The target, a DNA-binding MarR family transcriptional regulator from Novosphingobium: MASDAAPPATIEALEAQLSYLINRLASHGQSRLGAMLKQSGASLIVLRTLSVLHIEGGLTINEIAERTFSEQSKASRTIDSMVAAGLVERHTPDNDLRRREVVLTQAGRKLLLDCWPQMELFNALVCKGISEEDLATTRRVLMAMTANLRP
The starting binder, an 81-residue minibinder: SDDEELREEREYLIEALETLERAMPDYEEKLAERARRIENGEDFYTEEDEDLEDDYFAIVFIARGHRNRIAEIDRELERNR

Co-folded model of the target and the binder:
């Protein structure tokens, strides 16, 4: 495609680029999910943090930042807010007294479970009218695109 | 007395709760406008939107904690009558 050096000529062509489509989908999805979670009292970043702690147990701030793709300062502020809300607590494991972990409280686990039906509704909304074959292809392609961006 | 300390704490919590509740409508208005703009394709969801949501969440949860503590104090003062 030797003629593809020029920028798109129309807004429609720009918006049809895969990178633009992925960004628009992510933007709309994050906004919609945030609105759906409002009555449960969770922000999107809080939900991500609860999810990784549920899966992996106790994590340090650095590990949470890595798992949630957040800067350490953002992760630290989020954890401070979640401690104040009673959703997580700081813990020093018996087998490593230098490790400062964040762990879920019972309230944090409950909030994650209360939010999960909204997560299921959101996923159903996004996938509405799309065949299982197309969804399977989409997952494979998105994973391949993500792999292409690794160093 | 213990009851006087509870009444002083209650007064503080009521003032703190009122301050938090006064802030909520401004956050709610900003969140609603951001959602409208993003849905209409006028803007993208950004880290600033995440920060706004997280700030609102903290206000809501702290306010719930104050309401719960006020209710606990009221039950304690009733028991001591």
């Amino acid at each position: 495609m030797a003629s593809d050096a020029a920028p798109p000529a129309t807004i429609e062509a720009l918006e049809a680029q895969l990178s633009y489509l992925i960004n628009r989908l992510a933007s709309h999805g994050q906004s919609r999910l945030g609105a759906m979670l409002k009555q449960s009292g969770a922000s999107l970043i809080v939900l991500r943090t609860l999810s990784v702690l549920h899966i992996e147990g106790g994590l340090t701030i650095n590990e949470i930042a890595e798992r949630t793709f957040s800067e350490q300062s953002k992760a630290s502020r989020t954890i401070d807010s979640m401690v104040a809300a009673g959703l997580v607590e700081r813990h020093t494991p018996d087998n490593d007294l230098r490790r400062r972990e964040v762990v879920l409280t019972q309230a944090g686990r409950k909030l994650l479970l209360d939010c999960w039906p909204q997560m299921e509704l959101f996923n159903a909304l996004v996938c509405k009218g799309i065949s299982e074959e197309d969804l399977a292809t989409t997952r494979r392609v998105l994973m391949a695109m993500t792999a292409n961006l690794r160093p | 007395s213990d009851d006087e300390e509870l009444r002083e704490e209650r007064e503080y919590l009521i003032e703190a709760l009122e301050t938090l509740e006064r802030a909520m409508p401004d956050y709610e208005e900003k969140l609603a406008e951001r959602a409208r703009r993003i849905e209409n394709g006028e803007d993208f969801y950004t880290e600033e939107d995440e920060d706004l949501e997280d700030d609102y969440f903290a206000i809501v949860f702290i306010a719930r904690g104050h309401r719960n503590r006020i209710a606990e104090i009221d039950r304690e003062l009733e028991r001591n009558r």

MarR proteins are bacterial regulators that typically grip DNA as dimers. The surface addressed here lies mostly on the target's helices, with short loops contributing G41, A42, S43, E71 and L87. It is mixed in character: basic residues (R24, R32, R48, K74) lie near small or greasy ones (I45, V46, A85, L87). In the starting model, the binder's first helix placed I38 against target S31. The loop after it set F44 among target Y20, N23, R24 and S27, while the backbones of D43 and Y45 hydrogen-bonded to target R24 and S27. On the second helix, E50 and D51 formed salt bridges with target R48 and K74, D54 lay on I45, Y56 on K38, F57 on G41, A42, V46 and L87, and F61 on A85 and L87.

Every structure and every effect on binding described here was computed, not measured. Each variant was built on the template, the best design up to that point, and its edits were kept only if it was predicted to improve on that template.

The first variant carried D3→E and F61→E, a pair likely, relative to the template, to be detrimental to binding the target, by a plain predicted margin. D3, on helix 1, had no steady partner. F61, on helix 2, had rested on target A85 and L87, and the variant's model gave no dependable placement for either new residue. A probable factor is that glutamate brought charge to a greasy contact. The template stayed unchanged.

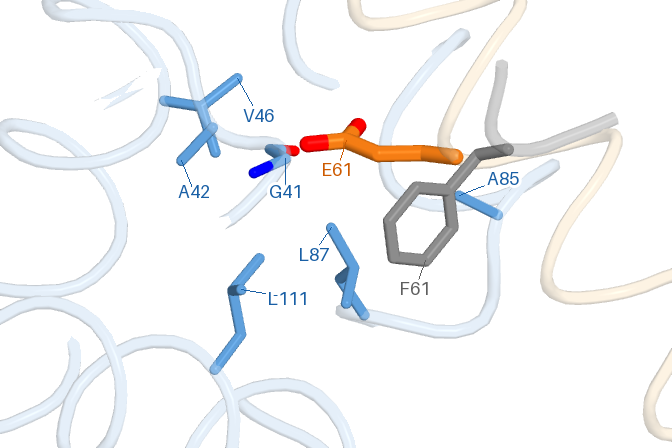
Close-up of F61→E near target G41, A42, V46, A85, L87 and L111, with the old side chain gray, the new one orange and the target's residues blue. Each close-up shows one of several predicted models, with close polar atoms joined by dashes; the text counts only contacts that most of the models share.

Next came E47→Q and R64→D, both on helix 2. In comparison to the template, the binder carrying them showed a large predicted loss of affinity. E47 had only grazed target K74, and R64 had only brushed S40 and G41. Contacts that slight do not explain so large a drop, and the new pose was too uncertain to help. Neither edit was kept.

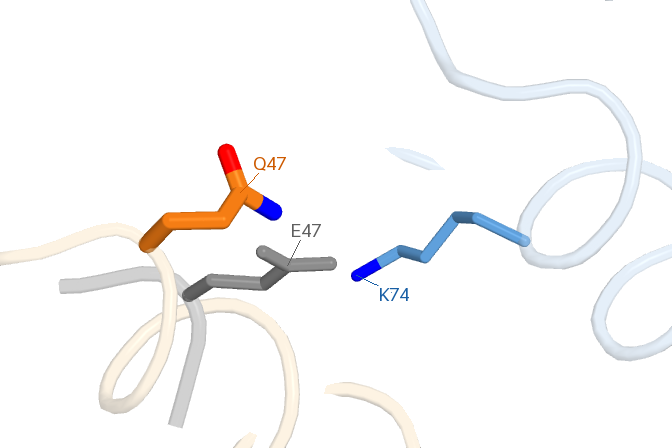
Close-up of E47→Q beside target K74.

The next variant paired F44→Y in the loop with E50→I on helix 2. Assuming the binder acquired both, the complex was predicted to be about as stable as before. The binder shifted on the target: Y44 kept only light touches on target R24 and S27, and I50 gave up the salt bridge with R48. Meanwhile D54 reached target K74, F57 reached K38 and F61 reached V46. These gains may have offset the losses. The template was retained.

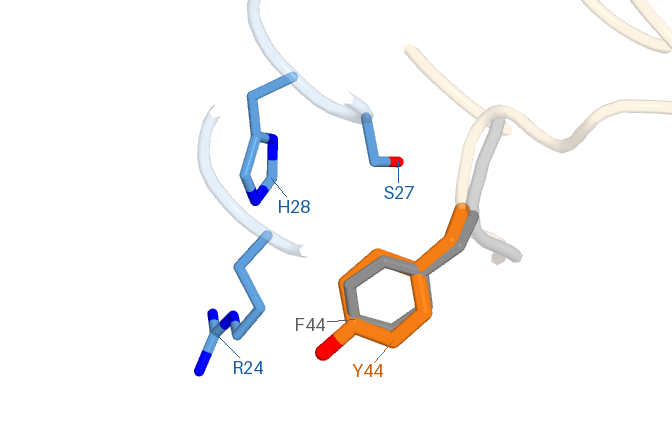
Close-up of F44→Y by target R24, S27 and H28, with the old binder laid onto the new pose.

It was I38→L and F44→L that were evaluated next, and the resulting binder was predicted to be a far looser binder than the template. I38, late in helix 1, had sat against target S31; F44 had filled the space among Y20, N23, R24 and S27. No reliable new contacts could be read. Leucine is greasy but lacks an aromatic ring, which may have mattered at 44, though the pair cannot be separated. Both edits were dropped.

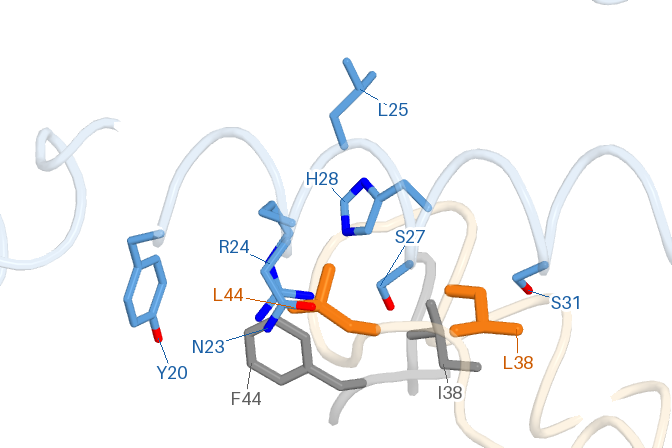
Close-up of F44→L and I38→L near target Y20, N23, R24, L25, S27, H28 and S31, with the variant laid onto the earlier pose.

The same two positions then took I38→V and F44→W, likely, relative to the template, to be detrimental to binding, a plain predicted loss. Valine is a slightly smaller greasy residue and tryptophan a larger aromatic one, so the general character of both sites was preserved. With no trustworthy placement for the variant, the contacts leave the loss unexplained. I38 and F44 remained.

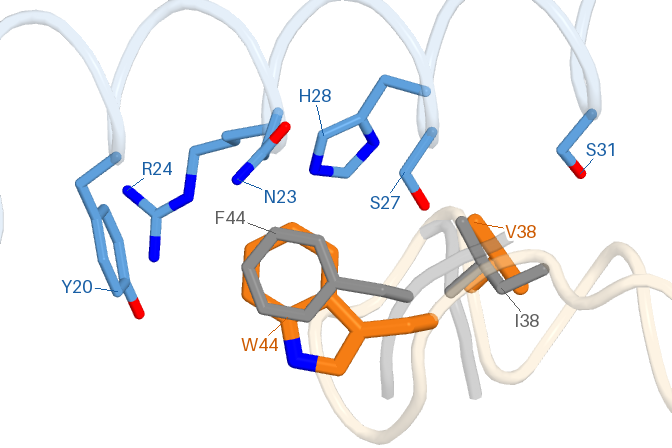
Close-up of F44→W and I38→V near target Y20, N23, R24, S27, H28 and S31.

On helix 2, E50→D and F61→P were combined. In comparison to the template, the binder carrying them showed a large predicted loss of affinity. E50 had paired with target R48, and aspartate keeps the charge on a shorter side chain. F61 had covered target A85 and L87. Proline disfavors helix and removes the ring, a plausible contributor, but the two effects were not separated. The template stood.

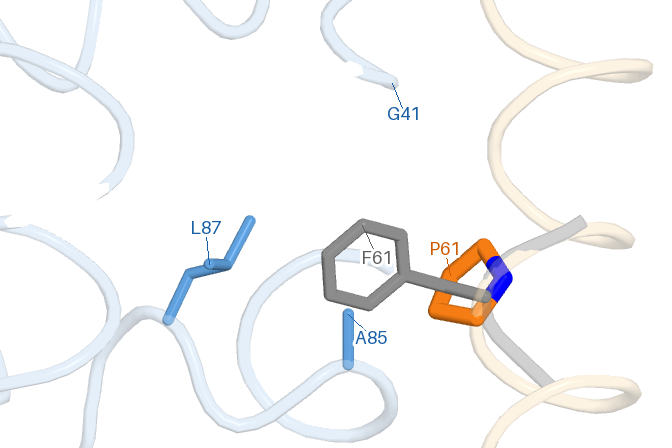
Close-up of F61→P near target G41, A85 and L87, with the variant laid onto the earlier pose.

E47→Q returned, now alongside D51→T. Assuming the binder acquired these edits, the complex was predicted to be less stable, by a plain margin. D51 had formed a salt bridge with target K74, which E47 also approached. Both edits removed negative charge near that lysine, a likely reason for the loss, although the variant's own pose was unclear. Neither was carried forward.

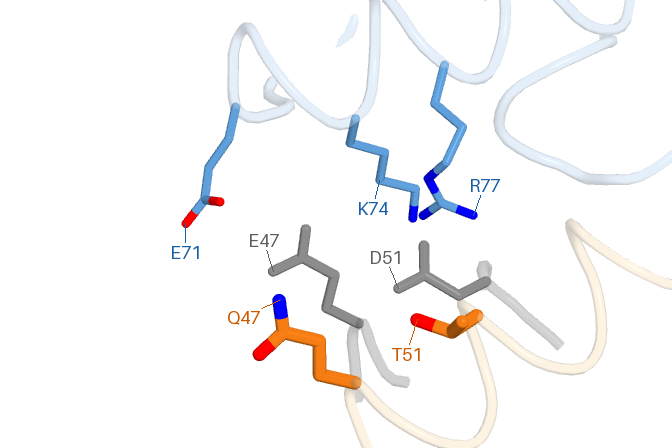
Close-up of D51→T and E47→Q near target E71, K74 and R77.

It was F44→K and D54→E that were evaluated next, and the resulting binder was predicted to be far looser than the template. D54, on helix 2, had lain against target I45, and glutamate keeps its charge on a longer side chain. At 44, lysine replaced an aromatic ring with a positive charge close to target R24, where repulsion may have contributed. The model offered no firm pose to test this. The template was unchanged.

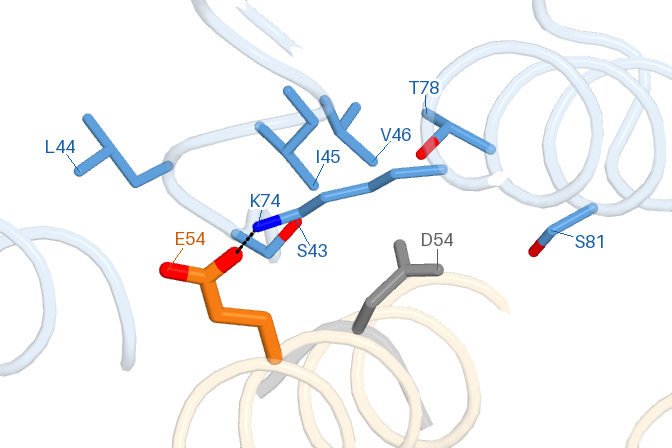
Close-up of D54→E near target S43, L44, I45, V46, K74, T78 and S81.

Two neighbors on helix 2 changed together: F61→Y and I62→F. The pair was likely, relative to the template, to be beneficial for binding the target, with a large predicted gain. Y61 still covered target A85 and L87, added V46, S81 and M82, and hydrogen-bonded through its side chain to the backbone of G41. I62 had no steady partner, whereas F62 lay on D80, S81 and A84. More aromatic surface, plus a polar group on Y61, probably helped; the edits' shares are unknown. Both entered the template.

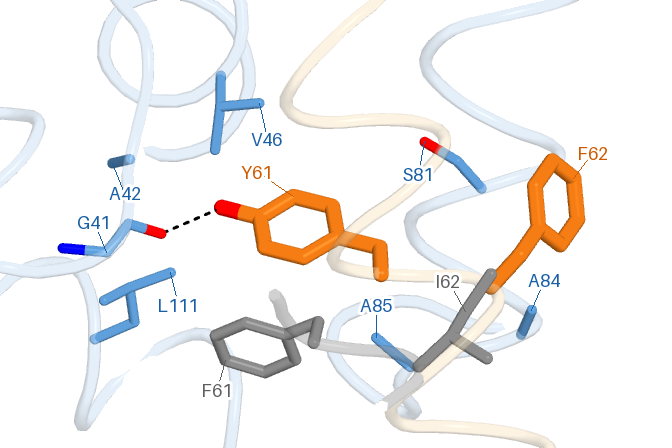
Close-up of F61→Y and I62→F near target G41, A42, V46, S81, A84, A85 and L111.

A58→G and Y61→D followed, again on helix 2. In comparison to the new template, the binder carrying them showed a large predicted loss of affinity. A58 had merely grazed target S81, while Y61 held the broad contact just described. Aspartate is small and charged and cannot replace that aromatic surface, a likely part of the loss; glycine may also have loosened the helix. Y61 and A58 were kept.

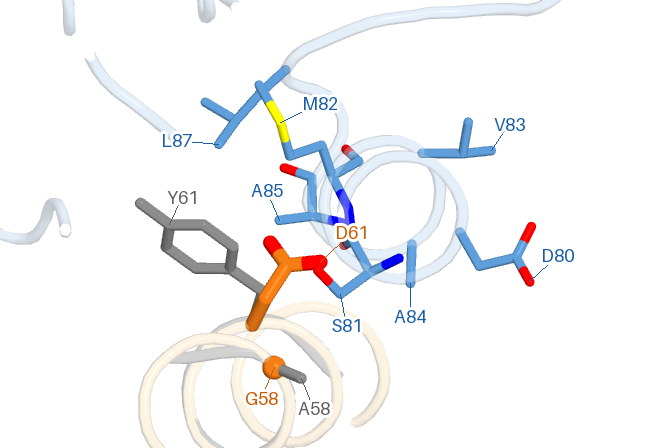
Close-up of Y61→D and A58→G near target D80, S81, M82, V83, A84, A85 and L87, with the variant laid onto the earlier pose.

E50→Y and D54→K altered the acidic face of helix 2. Assuming the binder acquired them, the complex was predicted to be far less stable. In the template, E50 bridged to target R48 and K74, and D54 bridged to K74 while touching I45. The edits removed one negative charge and turned the other positive, so repulsion from the target's basic residues is a reasonable inference. Both acids were retained.

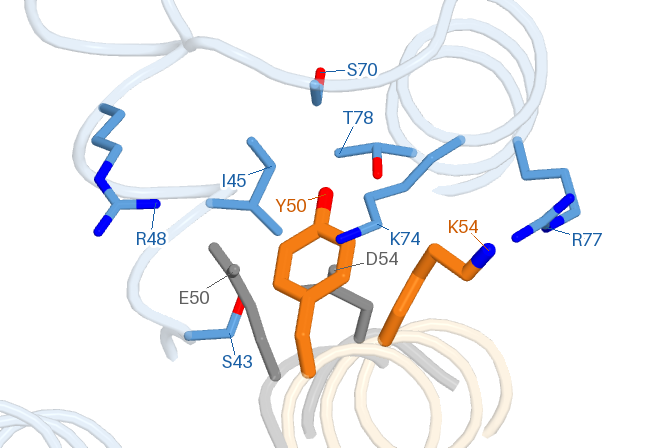
Close-up of D54→K and E50→Y near target S43, I45, R48, S70, K74, R77 and T78, with the variant laid onto the earlier pose.

It was F44→L and E53→I that were evaluated next, and the resulting binder was predicted to be far looser than the template. F44 now lay against target N23, R24 and S27; E53, on helix 2, only skimmed S43 and L44. Leucine at 44 had already accompanied a large loss with a different partner, which again suggests that the missing ring mattered. The template held.

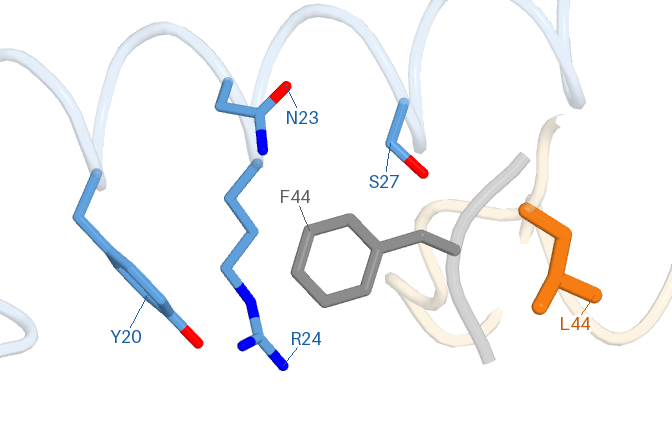
Close-up of F44→L near target Y20, N23, R24 and S27, with the variant laid onto the earlier pose.

F44→H and F57→T came next, likely, relative to the template, to be detrimental to binding, with a large predicted loss. F57, on helix 2, had covered target K38, G41, A42 and S43. Threonine offers much less surface there, and histidine is a smaller, more polar ring than phenylalanine. Either change could have weakened the fit, and no settled pose distinguished them. Both phenylalanines stayed.

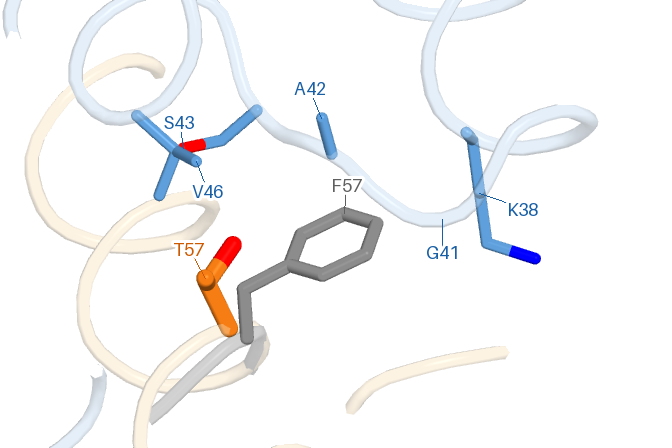
Close-up of F57→T near target K38, G41, A42, S43 and V46, with the variant laid onto the earlier pose.

Helix 1 then received A32→E and helix 2 R64→I. In comparison to the template, the binder carrying them showed a plain predicted gain in affinity. Position 32 had no steady target contact before or after. R64 had only skimmed target A85, whereas I64 rested firmly on it. A greasy side chain suits alanine, so I64 is the more visible explanation, though not an isolated one. Both edits joined the template.

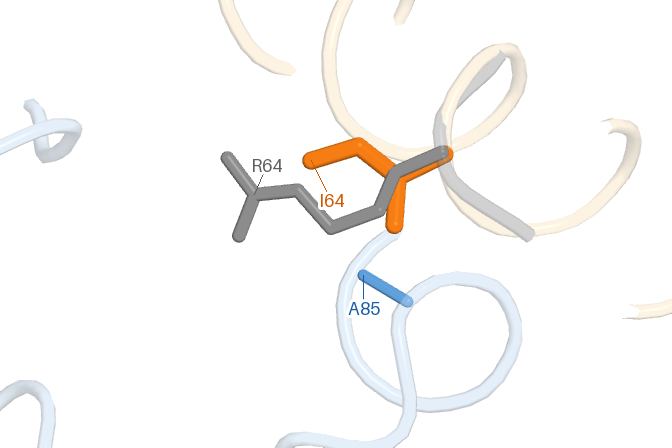
Close-up of R64→I beside target A85.

A35→Y on helix 1 was tried with F44→W in the loop. Assuming the binder acquired both, the complex was predicted to be more stable, by a plain margin. A35 had barely reached target S31; Y35 covered S31, G34 and A35. W44 lay against Y20, N23 and R24, and the binder's L31 gained K38, while I38 lost its contacts with H28. The added aromatic surface probably outweighed that loss. Tryptophan had fared poorly beside V38 in the original template, so its value seems to depend on context. Both edits were carried forward.

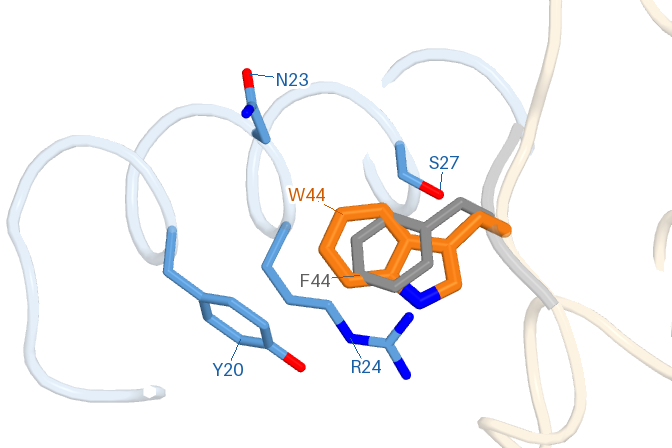
Close-up of F44→W near target Y20, N23, R24 and S27.

It was D2→S and I38→V, both on helix 1, that were evaluated next, and the resulting binder was predicted to be about as tight as the template. Position 2 touched nothing steadily in either form. V38 stayed on target S31 and gained a backbone hydrogen bond to H28. E28 picked up a salt bridge with target K38, but E50 lost its bridge with R48, a trade that may account for the balance. The template was not replaced.

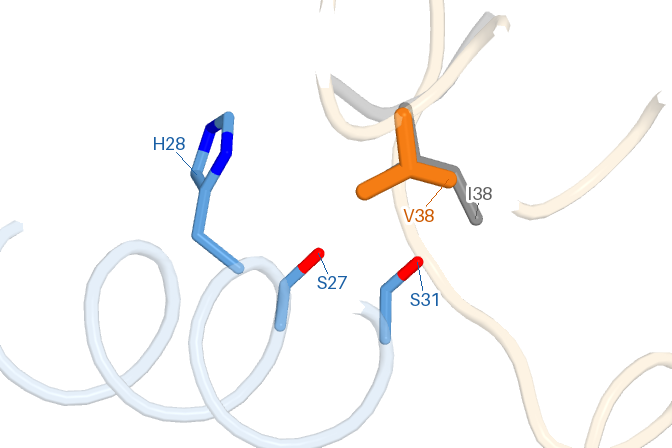
Close-up of I38→V near target S27, H28 and S31.

E39→Q, at the end of helix 1, was joined by I64→N on helix 2. The pair was likely, relative to the template, to be detrimental to binding, a plain predicted loss. E39 had formed a salt bridge with target R32; Q39 kept contact with R32 and hydrogen-bonded to S31 and the backbone of H28, but without the charge. N64 only brushed A85, where I64 had rested firmly. Lost charge pairing and lost greasy contact are both plausible causes. E39 and I64 were retained.

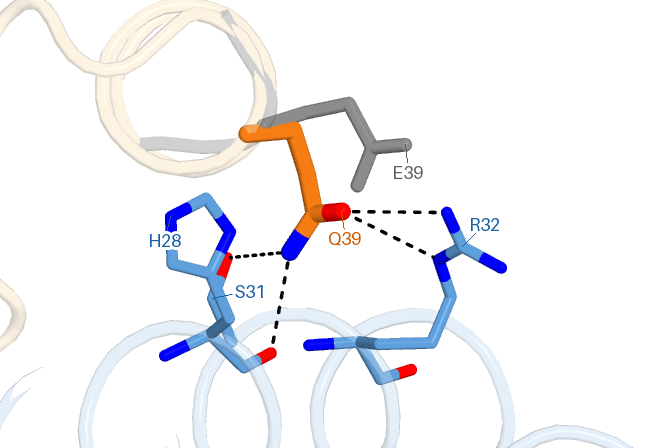
Close-up of E39→Q near target H28, S31 and R32.

I38→V was tried once more, with A58→V on helix 2. In comparison to the template, the binder carrying them showed essentially no predicted change in affinity. V38 touched target H28 and S31, and V58 reached R77 and S81, where A58 had only grazed S81. The binder's E53 and D55 also gained contacts, with S43 and R77. Why these additions brought no benefit is not evident from the contacts. Neither edit was adopted.

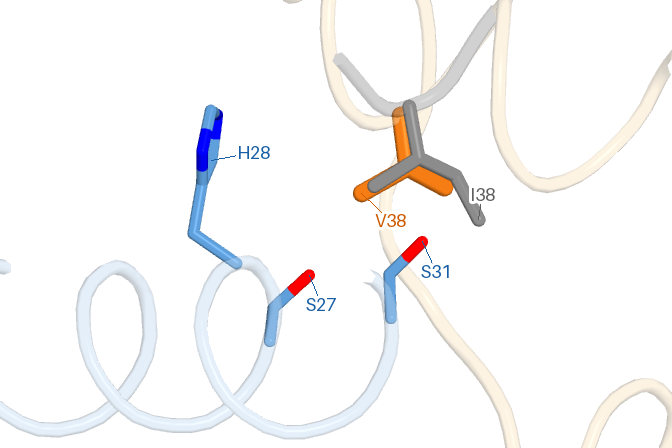
Close-up of I38→V near target S27, H28 and S31.

The best design overall was therefore the template carrying F61→Y, I62→F, A32→E, R64→I, A35→Y and F44→W, predicted to bind far better than the starting binder: SDDEELREEREYLIEALETLERAMPDYEEKLEERYRRIENGEDWYTEEDEDLEDDYFAIVYFAIGHRNRIAEIDRELERNR

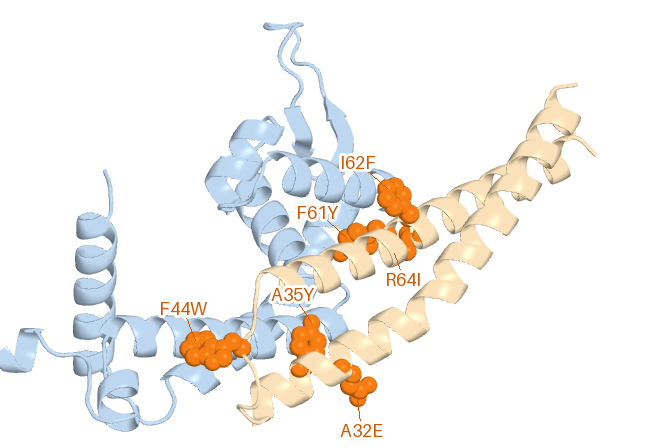
The whole final complex, with the target pale blue, the binder pale orange and the side chains that differ from the start shown as orange spheres.

Taken together, the predictions favor a binder that lays aromatic side chains across the target's small and greasy surface and sets acids against its basic residues. Positions 61 and 62 favor tyrosine and phenylalanine as a pair; acids or proline at 61 always accompanied losses. Position 57 favors phenylalanine, and 35 appears to welcome tyrosine. Position 44 favors a large aromatic: leucine, lysine and histidine all came with large losses, tyrosine was neutral in its pair, and tryptophan depended on its surroundings. Position 64 favors isoleucine against target A85, with polar asparagine or aspartate best avoided.

Acids at 39, 51 and 54 suit target R32 and K74, and losing or reversing their charge is a predicted risk. Position 50 is less certain: glutamate pairs with R48 and K74, yet isoleucine was tolerated in one shifted pose. Position 38 accepts isoleucine or valine in the later template. Because every variant joined two edits, these remain preferences to test, not proven rules for single residues.